Recognition of a mechanosensitive channel by an antibody Fv

A histidine, able both to stack and to hydrogen-bond, projects from a helix at the site considered here on the small-conductance mechanosensitive channel of Pseudomonadota. A loop follows that helix, and a second helix lies alongside. Nothing here is measured in a laboratory: structures and outcomes alike are computed.

Target: MVIPNRKIVGEILHNYGPIRQLNIVVEVAYGTDINVTLGLIAEILHASSRVLQNPAPVCGVSRLAESGIAISITPWVNVPDYVAAVNEVNKTILERFSAHGIVIPVPQREVKMLG

Starting Fv: VH: QVQLQQSGAELVKPGASVKLSCKASGYTFTDHKMYWVKQRPGQGLEWIGEINPDNSQTNFNEKFKSKATLTVDKSSSTAYMQLSSLTSEDSAVYYCTRDLVSEYWGQGTLVTVSA VL: DIQMTQSPASLSVSVGETVTITCRASENIYAALAWYQQKQGKSPQLLVYAAVFLADGVPSRFSGSGSGTQYSLKINSLQSEDFGSYYCQHYLHLPLTFGGGTKLEIK

In silico complex, binder last:
């Protein structure tokens, strides 16, 4: 009788999982120095004890949105660290962007008064 | 107050091993990666490797992968670097630093390899 | 690996002068760059991170600039305590590498 490797591995793996990639997106205001912003994000990712350096973390501009520039931040973590890593990276981004004057934009509208 | 206190100078023979220590205080040891840097007289700075104190994961500069071993002792908040098969090329000051962007440095440990 | 080429290797200047040290990366490092000062017999000290931000306690006469592959550290109105060695370092990805250093000496 042959037990399928996929079933046994699957049941064990969701309790002892491999690495997993985060999917964090942050918007910054138009006019932001993107190279400085990407450097700051790189610092945040490399300083986090939960973020793996191999595979190397990846971040970059993913979209030019209506109110800002979307930056995609996709580092790797061990699966048990996933929720803690998402929480800590988001919190650190907010703190570090605020301390360095990087603006996360609010929705912007142009209003014309009819007269 | 964050401090990194390194062990004292070492005078060692070629072919021997030496184990350097870096005792951390003033912060939660497991929240920050520890980095090791070599400085030979007149030769600038070289990154040796990093260790995550929470899980003992390491990454090395390939140049030092067979030379250096990095470990930690969580209970004493101490990081260690062992250098093996010492040659005159290993005579240097060795620093520990906290985090990727190295705001906090140990005072350095001079290793002298002499017949 | 990303190579960091730092210039000049040494510089002899007087107190009160303005100094610029440059650092070139072999590829775009997206401002993931730090500058360190090392005084004789001391550990390196962080001056600038993310190419442009001063570390806590660093005098405003220091400034960092640059983008892509070209970066600079500027010291306005040099003081006697500023003499020593200066190193750039990228931290975009592993392995981390340093520039060869710039020794700043009294003229």
């Amino acid at each position: 009788m042959v037990i399928p490797n996929r079933k046994i591995v699957g049941e064990i793996l969701h309790n002892y999982g491999p690495i997993r990639q985060l999917n964090i997106v942050v918007e910054v205001a138009y006019g932001t120095d993107i190279n400085v912003t990407l450097g700051l994000i790189a610092e945040i990712l490399h300083a986090s004890s939960r973020v793996l350096q191999n595979p190397a973390p990846v971040c970059g501009v993913s979209r030019l949105a209506e109110s800002g520039i979307a930056i995609s931040i996709t580092p790797w973590v061990n699966v048990p660290d996933y929720v803690a890593a998402v929480n800590e990276v988001n919190k650190t981004i907010l703190e570090r962007f605020s301390a360095h004057g990087i603006v996360i934009p609010v929705p912007q509208r142009e209003v014309k008064m009819l007269g | 107050q964050v401090q990194l206190q390194q062990s004292g100078a070492e005078l060692v023979k070629p072919g021997a091993s030496v184990k350097l220590s870096c005792k951390a205080s003033g912060y939660t040891f497991t929240d920050h990666k520890m980095y090791w840097v070599k400085q030979r007289p007149g030769q600038g700075l070289e990154w040796i490797g990093e260790i995550n104190p929470d899980n003992s994961q390491t990454n090395f500069n390939e140049k030092f992968k067979s030379k250096a071993t990095l470990t930690v002792d969580k209970s004493s908040s101490t990081a260690y670097m062992q250098l093996s098969s010492l040659t005159s090329e290993d005579s240097a000051v060795y620093y520990c630093t906290r985090d990727l962007v190295s705001e906090y440095w140990g005072q350095g440990t001079l290793v002298t390899v002499s017949a | 690996d990303i190579q960091m080429t730092q210039s000049p290797a040494s510089l002899s200047v007087s107190v009160g002068e303005t100094v610029t040290i440059t650092c070139r990366a072999s590829e775009n490092i997206y401002a993931a760059l730090a500058w360190y000062q090392q005084k004789q017999g001391k550990s390196p000290q962080l001056l600038v991170y993310a190419a442009v931000f001063l570390a806590d306690g660093v005098p405003s006469r220091f400034s960092g600039s640059g983008s892509g592959t070209q970066y600079s550290l500027k010291i306005n109105s040099l003081q006697s305590e500023d003499f020593g060695s200066y190193y750039c370092q990228h931290y975009l990805h592993l392995p981390l590498t340093f520039g060869g250093g710039t020794k700043l000496e009294i003229k």

Numbering is sequential along each chain. Antibody residues are marked VH or VL; unmarked ones, such as that histidine, His46, belong to the target. Each variant is made from, and compared with, the baseline, the best design so far.

(1) Phenylalanine goes in place of VH Leu100, which rests against His46 from CDR-H3. The variant is likely a poorer binder than the baseline. It has no reliable pose, which suggests that these surroundings do not readily accommodate the ring.

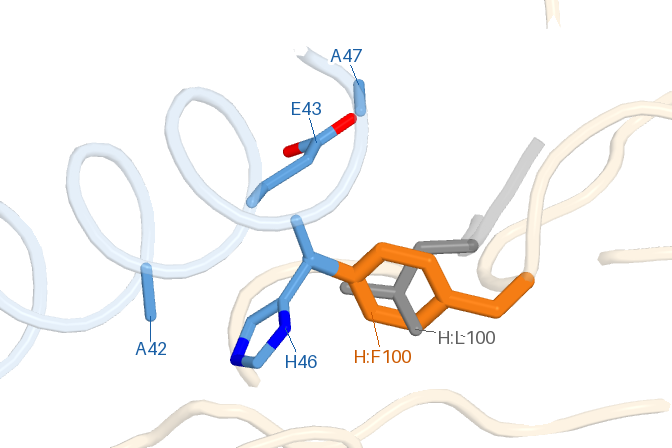
Phenylalanine in place of VH Leu100 near target Glu43 and His46, with the old side chain gray, the new orange and the target blue. Each close-up shows one of several predicted models, with close polar atoms joined by dashes; only those that persist from model to model count as bonds in the text.

(2) Valine goes in place of VL Phe53, a CDR-L2 residue touching Val36 and His100. Predicted binding trails that of the baseline. No dependable pose emerges; valine is probably too short to bridge the two helices.

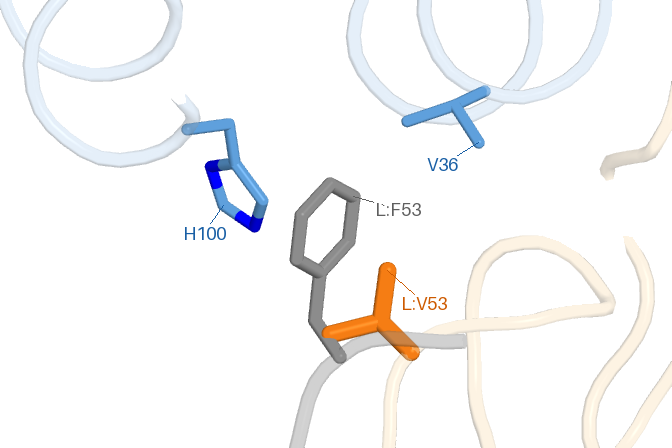
Valine in place of VL Phe53, with target Val36 and His100.

(3) Leucine goes in place of VL Ala32, which grazes Gly39 and Ala42 from CDR-L1. For predicted binding, the mutation is detrimental. The placement becomes uncertain, perhaps because these small target residues let the helix approach too closely for leucine to fit.

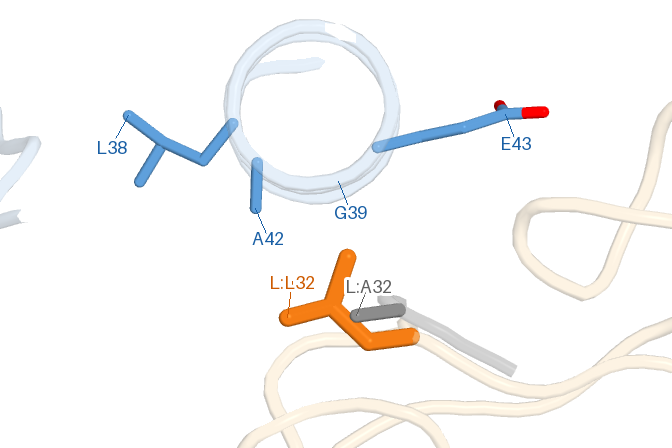
Leucine in place of VL Ala32, with target Gly39 and Ala42.

(4) VL His93, in CDR-L3, brushes His46. If we introduce tyrosine in its place, we see tighter predicted binding, and this variant becomes the baseline. Tyrosine lightly touches Ala56 as well as His46. Its longer reach may help, though such faint contacts explain little.

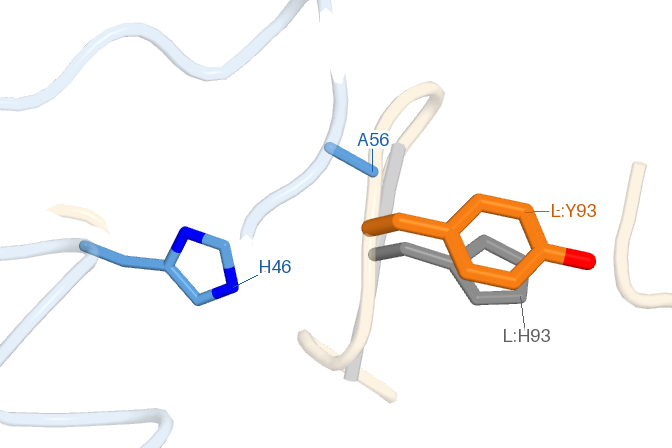
Tyrosine in place of VL His93, with target His46 and Ala56.

(5) Leucine goes in place of VH Glu50, a CDR-H2 residue just within reach of Gln53. The mutation seems to diminish predicted affinity sharply. The model finds no convincing pose. The carboxylate may serve its polar surroundings in a way that this slight contact does not reveal.

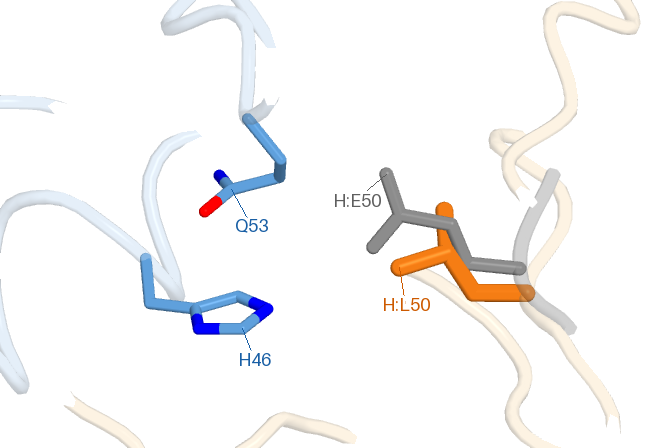
Leucine in place of VH Glu50, with target His46 and Gln53.

(6) VL Val52 lies against Val36. Carrying leucine in its place, the Fv forms a predicted interaction much weaker than that of the baseline. The pose is unresolved. Since both side chains are hydrophobic, the likely problem is leucine's length or branching.

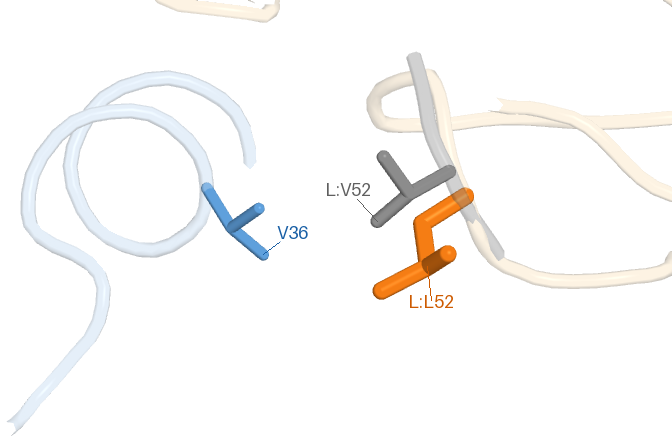
Leucine in place of VL Val52, with target Val36.

(7) Arginine goes in place of VH Lys33, and phenylalanine in place of VH Leu100. The lysine, in CDR-H1, touches Ser49 and hydrogen-bonds to the Val51 backbone; the leucine meets His46. The variant is likely a far better binder and becomes the baseline. Arginine hydrogen-bonds to the backbone of His46, Ser48, Ser49 and Val51 and leans on Ser49 and Gln53, while phenylalanine contacts His46 and Gln53. Only the arginine distinguishes this from variant 1 at these two positions, although VL Tyr93 is also now present. Its guanidinium plausibly drives the gain by engaging carbonyls exposed where the helix ends, but it is never tested alone.

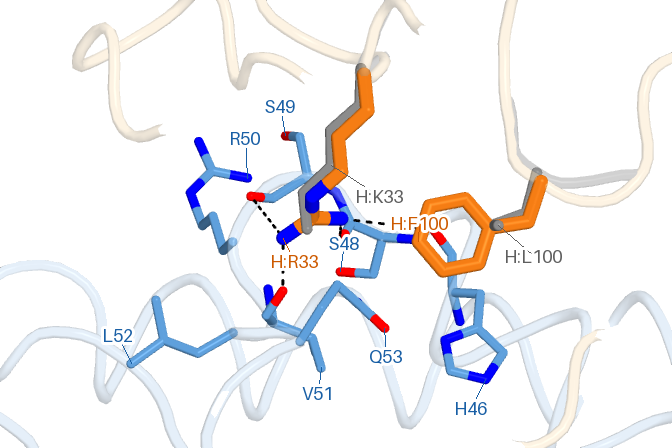
Arginine in place of VH Lys33 and phenylalanine in place of VH Leu100, with target His46, Ser48, Ser49, Val51 and Gln53.

(8) Leucine returns in place of VH Phe100, which touches His46 and Gln53, and tyrosine goes in place of VL Phe53, which touches Val36 and His100. Predicted binding resembles that of the baseline, which is retained. Leucine keeps only His46; tyrosine keeps both partners and adds Leu40. Both may be tolerated, or their effects may cancel.

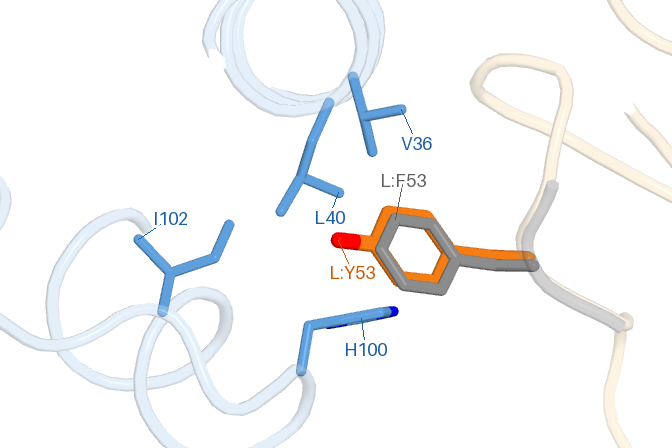
Tyrosine in place of VL Phe53, with target Val36, Leu40 and His100.

(9) Tyrosine goes in place of VH Asn52, which hydrogen-bonds to the Ser49 backbone from CDR-H2. The mutation is predicted to be detrimental. Tyrosine lies against Ser49 and still hydrogen-bonds to it, but the backbone bond is gone. A short amide apparently suits this loop better.

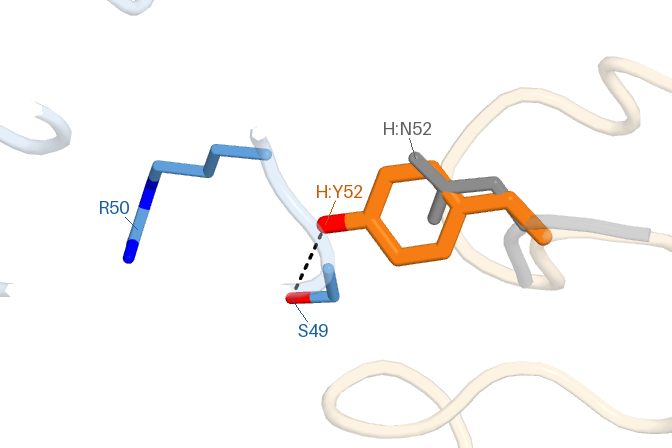
Tyrosine in place of VH Asn52, with target Ser49 and Arg50.

(10) VH Asp99, in CDR-H3, grazes Ala47. With asparagine in its place, we see tighter predicted binding, and the baseline takes up the mutation. The contact remains just as light. Removing a charge while keeping the shape may lower the cost of shedding water beside a nonpolar residue.

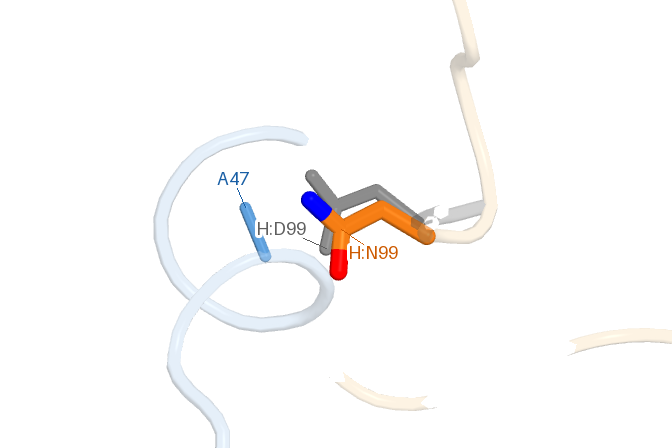
Asparagine in place of VH Asp99, with target Ala47.

(11) Glutamine goes in place of VL Phe53, the partner of Val36 and His100. It seems to diminish predicted affinity greatly. No trustworthy pose is found. Together with the valine and tyrosine variants, this points to a need for a broad aromatic face.

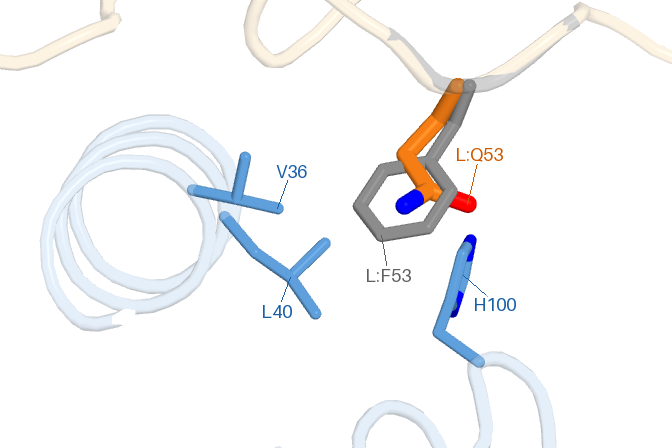
Glutamine in place of VL Phe53, laid onto the earlier design's pose, with target Val36, Leu40 and His100.

(12) VH Asn59 lightly touches Gln53 and Asn54 from CDR-H2. Carrying serine in its place, the Fv forms a weaker predicted interaction than the baseline. Serine makes no lasting contact, probably for lack of reach. A new hydrogen bond from the VH Thr30 backbone to Ser49 evidently does not compensate.

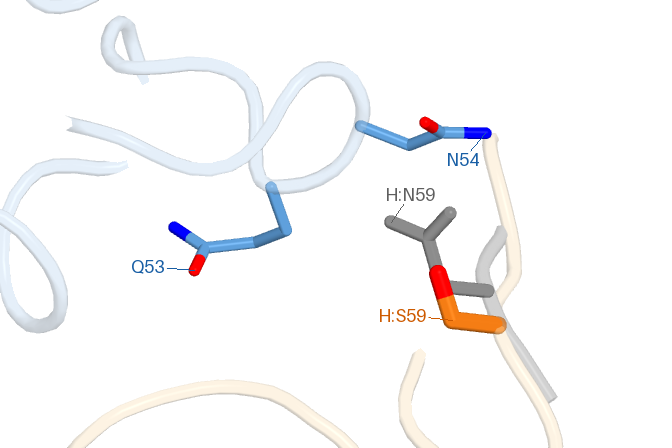
Serine in place of VH Asn59, with target Gln53 and Asn54.

(13) Arginine goes in place of VL Ala31, which now skims Asn35, Val36 and Gly39. The variant is likely a far poorer binder than the baseline. Its pose is undetermined; a long, charged side chain may find no room against the start of the helix.

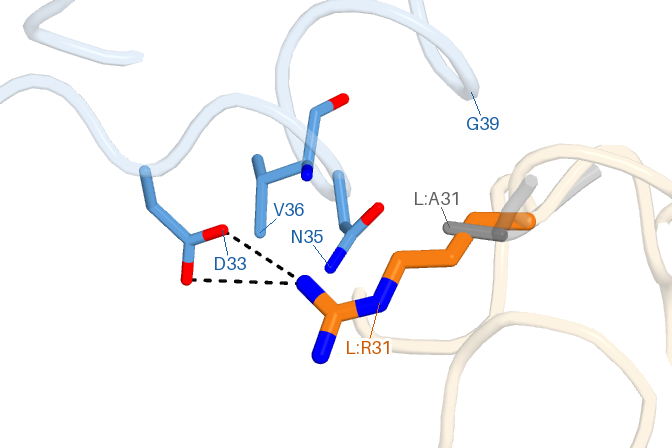
Arginine in place of VL Ala31, with target Asp33, Asn35, Val36 and Gly39.

(14) Aspartate goes in place of VH Tyr35, which has a marginal contact with His46. Predicted binding is comparable to that of the baseline, which stands. Aspartate makes no persistent contact, so the ring's touch presumably contributes little.

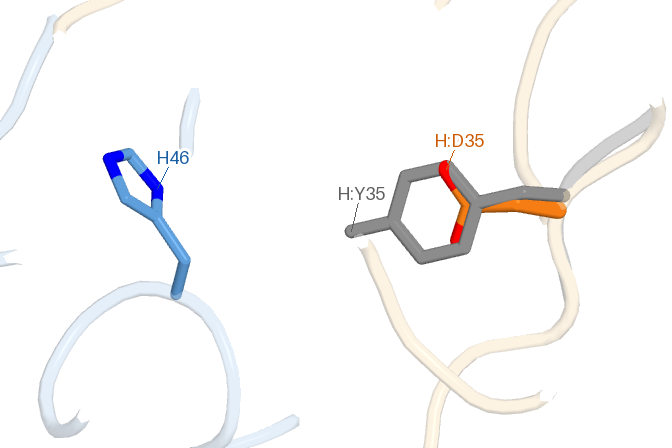
Aspartate in place of VH Tyr35, with target His46.

(15) Glycine goes in place of VL Leu96, a CDR-L3 residue with no consistent target contact. For predicted binding the mutation is beneficial, and it enters the baseline. Glycine has no such contact either, and VH Arg33 loses its bond to the Ser48 backbone. The contacts do not explain the gain, though the loop may settle differently.

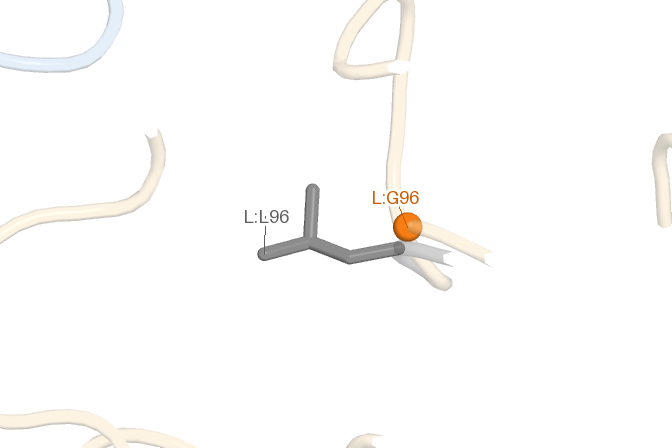
Glycine in place of VL Leu96, with no target residue close enough to be drawn.

(16) Asparagine goes in place of VL Val52, which rests on Val36, and serine in place of VL Tyr91. That tyrosine covers Ala42 and Glu43, hydrogen-bonds to the Gly39 backbone, and bonds to His46 through its own backbone. With both mutations we see much looser predicted binding. No credible pose remains. Losing either the nonpolar contact or the ring along the helix could be responsible.

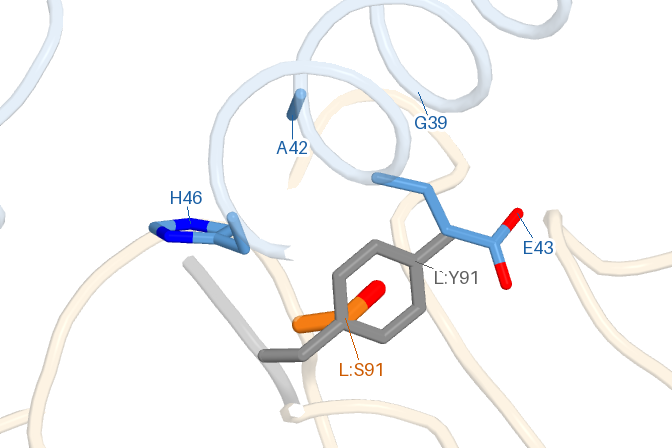
Serine in place of VL Tyr91, with target Gly39, Ala42, Glu43 and His46.

The best design overall is variant 15, carrying VH Arg33, VH Asn99, VH Phe100, VL Tyr93 and VL Gly96. It is predicted to bind far better than the starting Fv, with a confidently modelled interface.

Final Fv: VH: QVQLQQSGAELVKPGASVKLSCKASGYTFTDHRMYWVKQRPGQGLEWIGEINPDNSQTNFNEKFKSKATLTVDKSSSTAYMQLSSLTSEDSAVYYCTRNFVSEYWGQGTLVTVSA VL: DIQMTQSPASLSVSVGETVTITCRASENIYAALAWYQQKQGKSPQLLVYAAVFLADGVPSRFSGSGSGTQYSLKINSLQSEDFGSYYCQHYLYLPGTFGGGTKLEIK

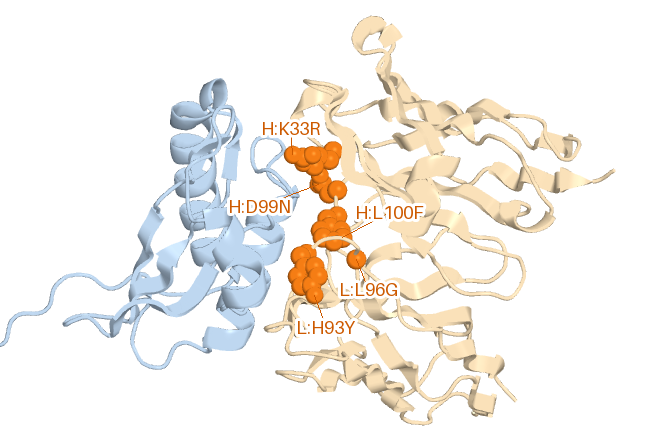
The final complex, with the target pale blue, the Fv pale orange and side chains that differ from the start as orange spheres.

At the target's loop, the predictions favor hydrogen bonds to backbone: VH Arg33 engages Ser49 and Val51, and the short amide of VH Asn52 engages Ser49. Nearby, they favor keeping VH Glu50 and VH Asn59.

Along the helix, they favor neutral VH Asn99 against Ala47 and a hydrophobic residue against His46, with VH Phe100 succeeding only in designs that include VH Arg33. VL Tyr91 spans Gly39 to His46 and is worth retaining, although its contribution is not isolated. VL Tyr93 and VL Gly96 help for less evident reasons.

At Val36 and His100, the predictions favor compact VL Val52 and an aromatic ring at VL 53, with framework VL Tyr49 also holding His100. They disfavor losing that ring, enlarging VL Ala31, VL Ala32 or VL Val52, and trading the backbone bond of VH Asn52 for bulk.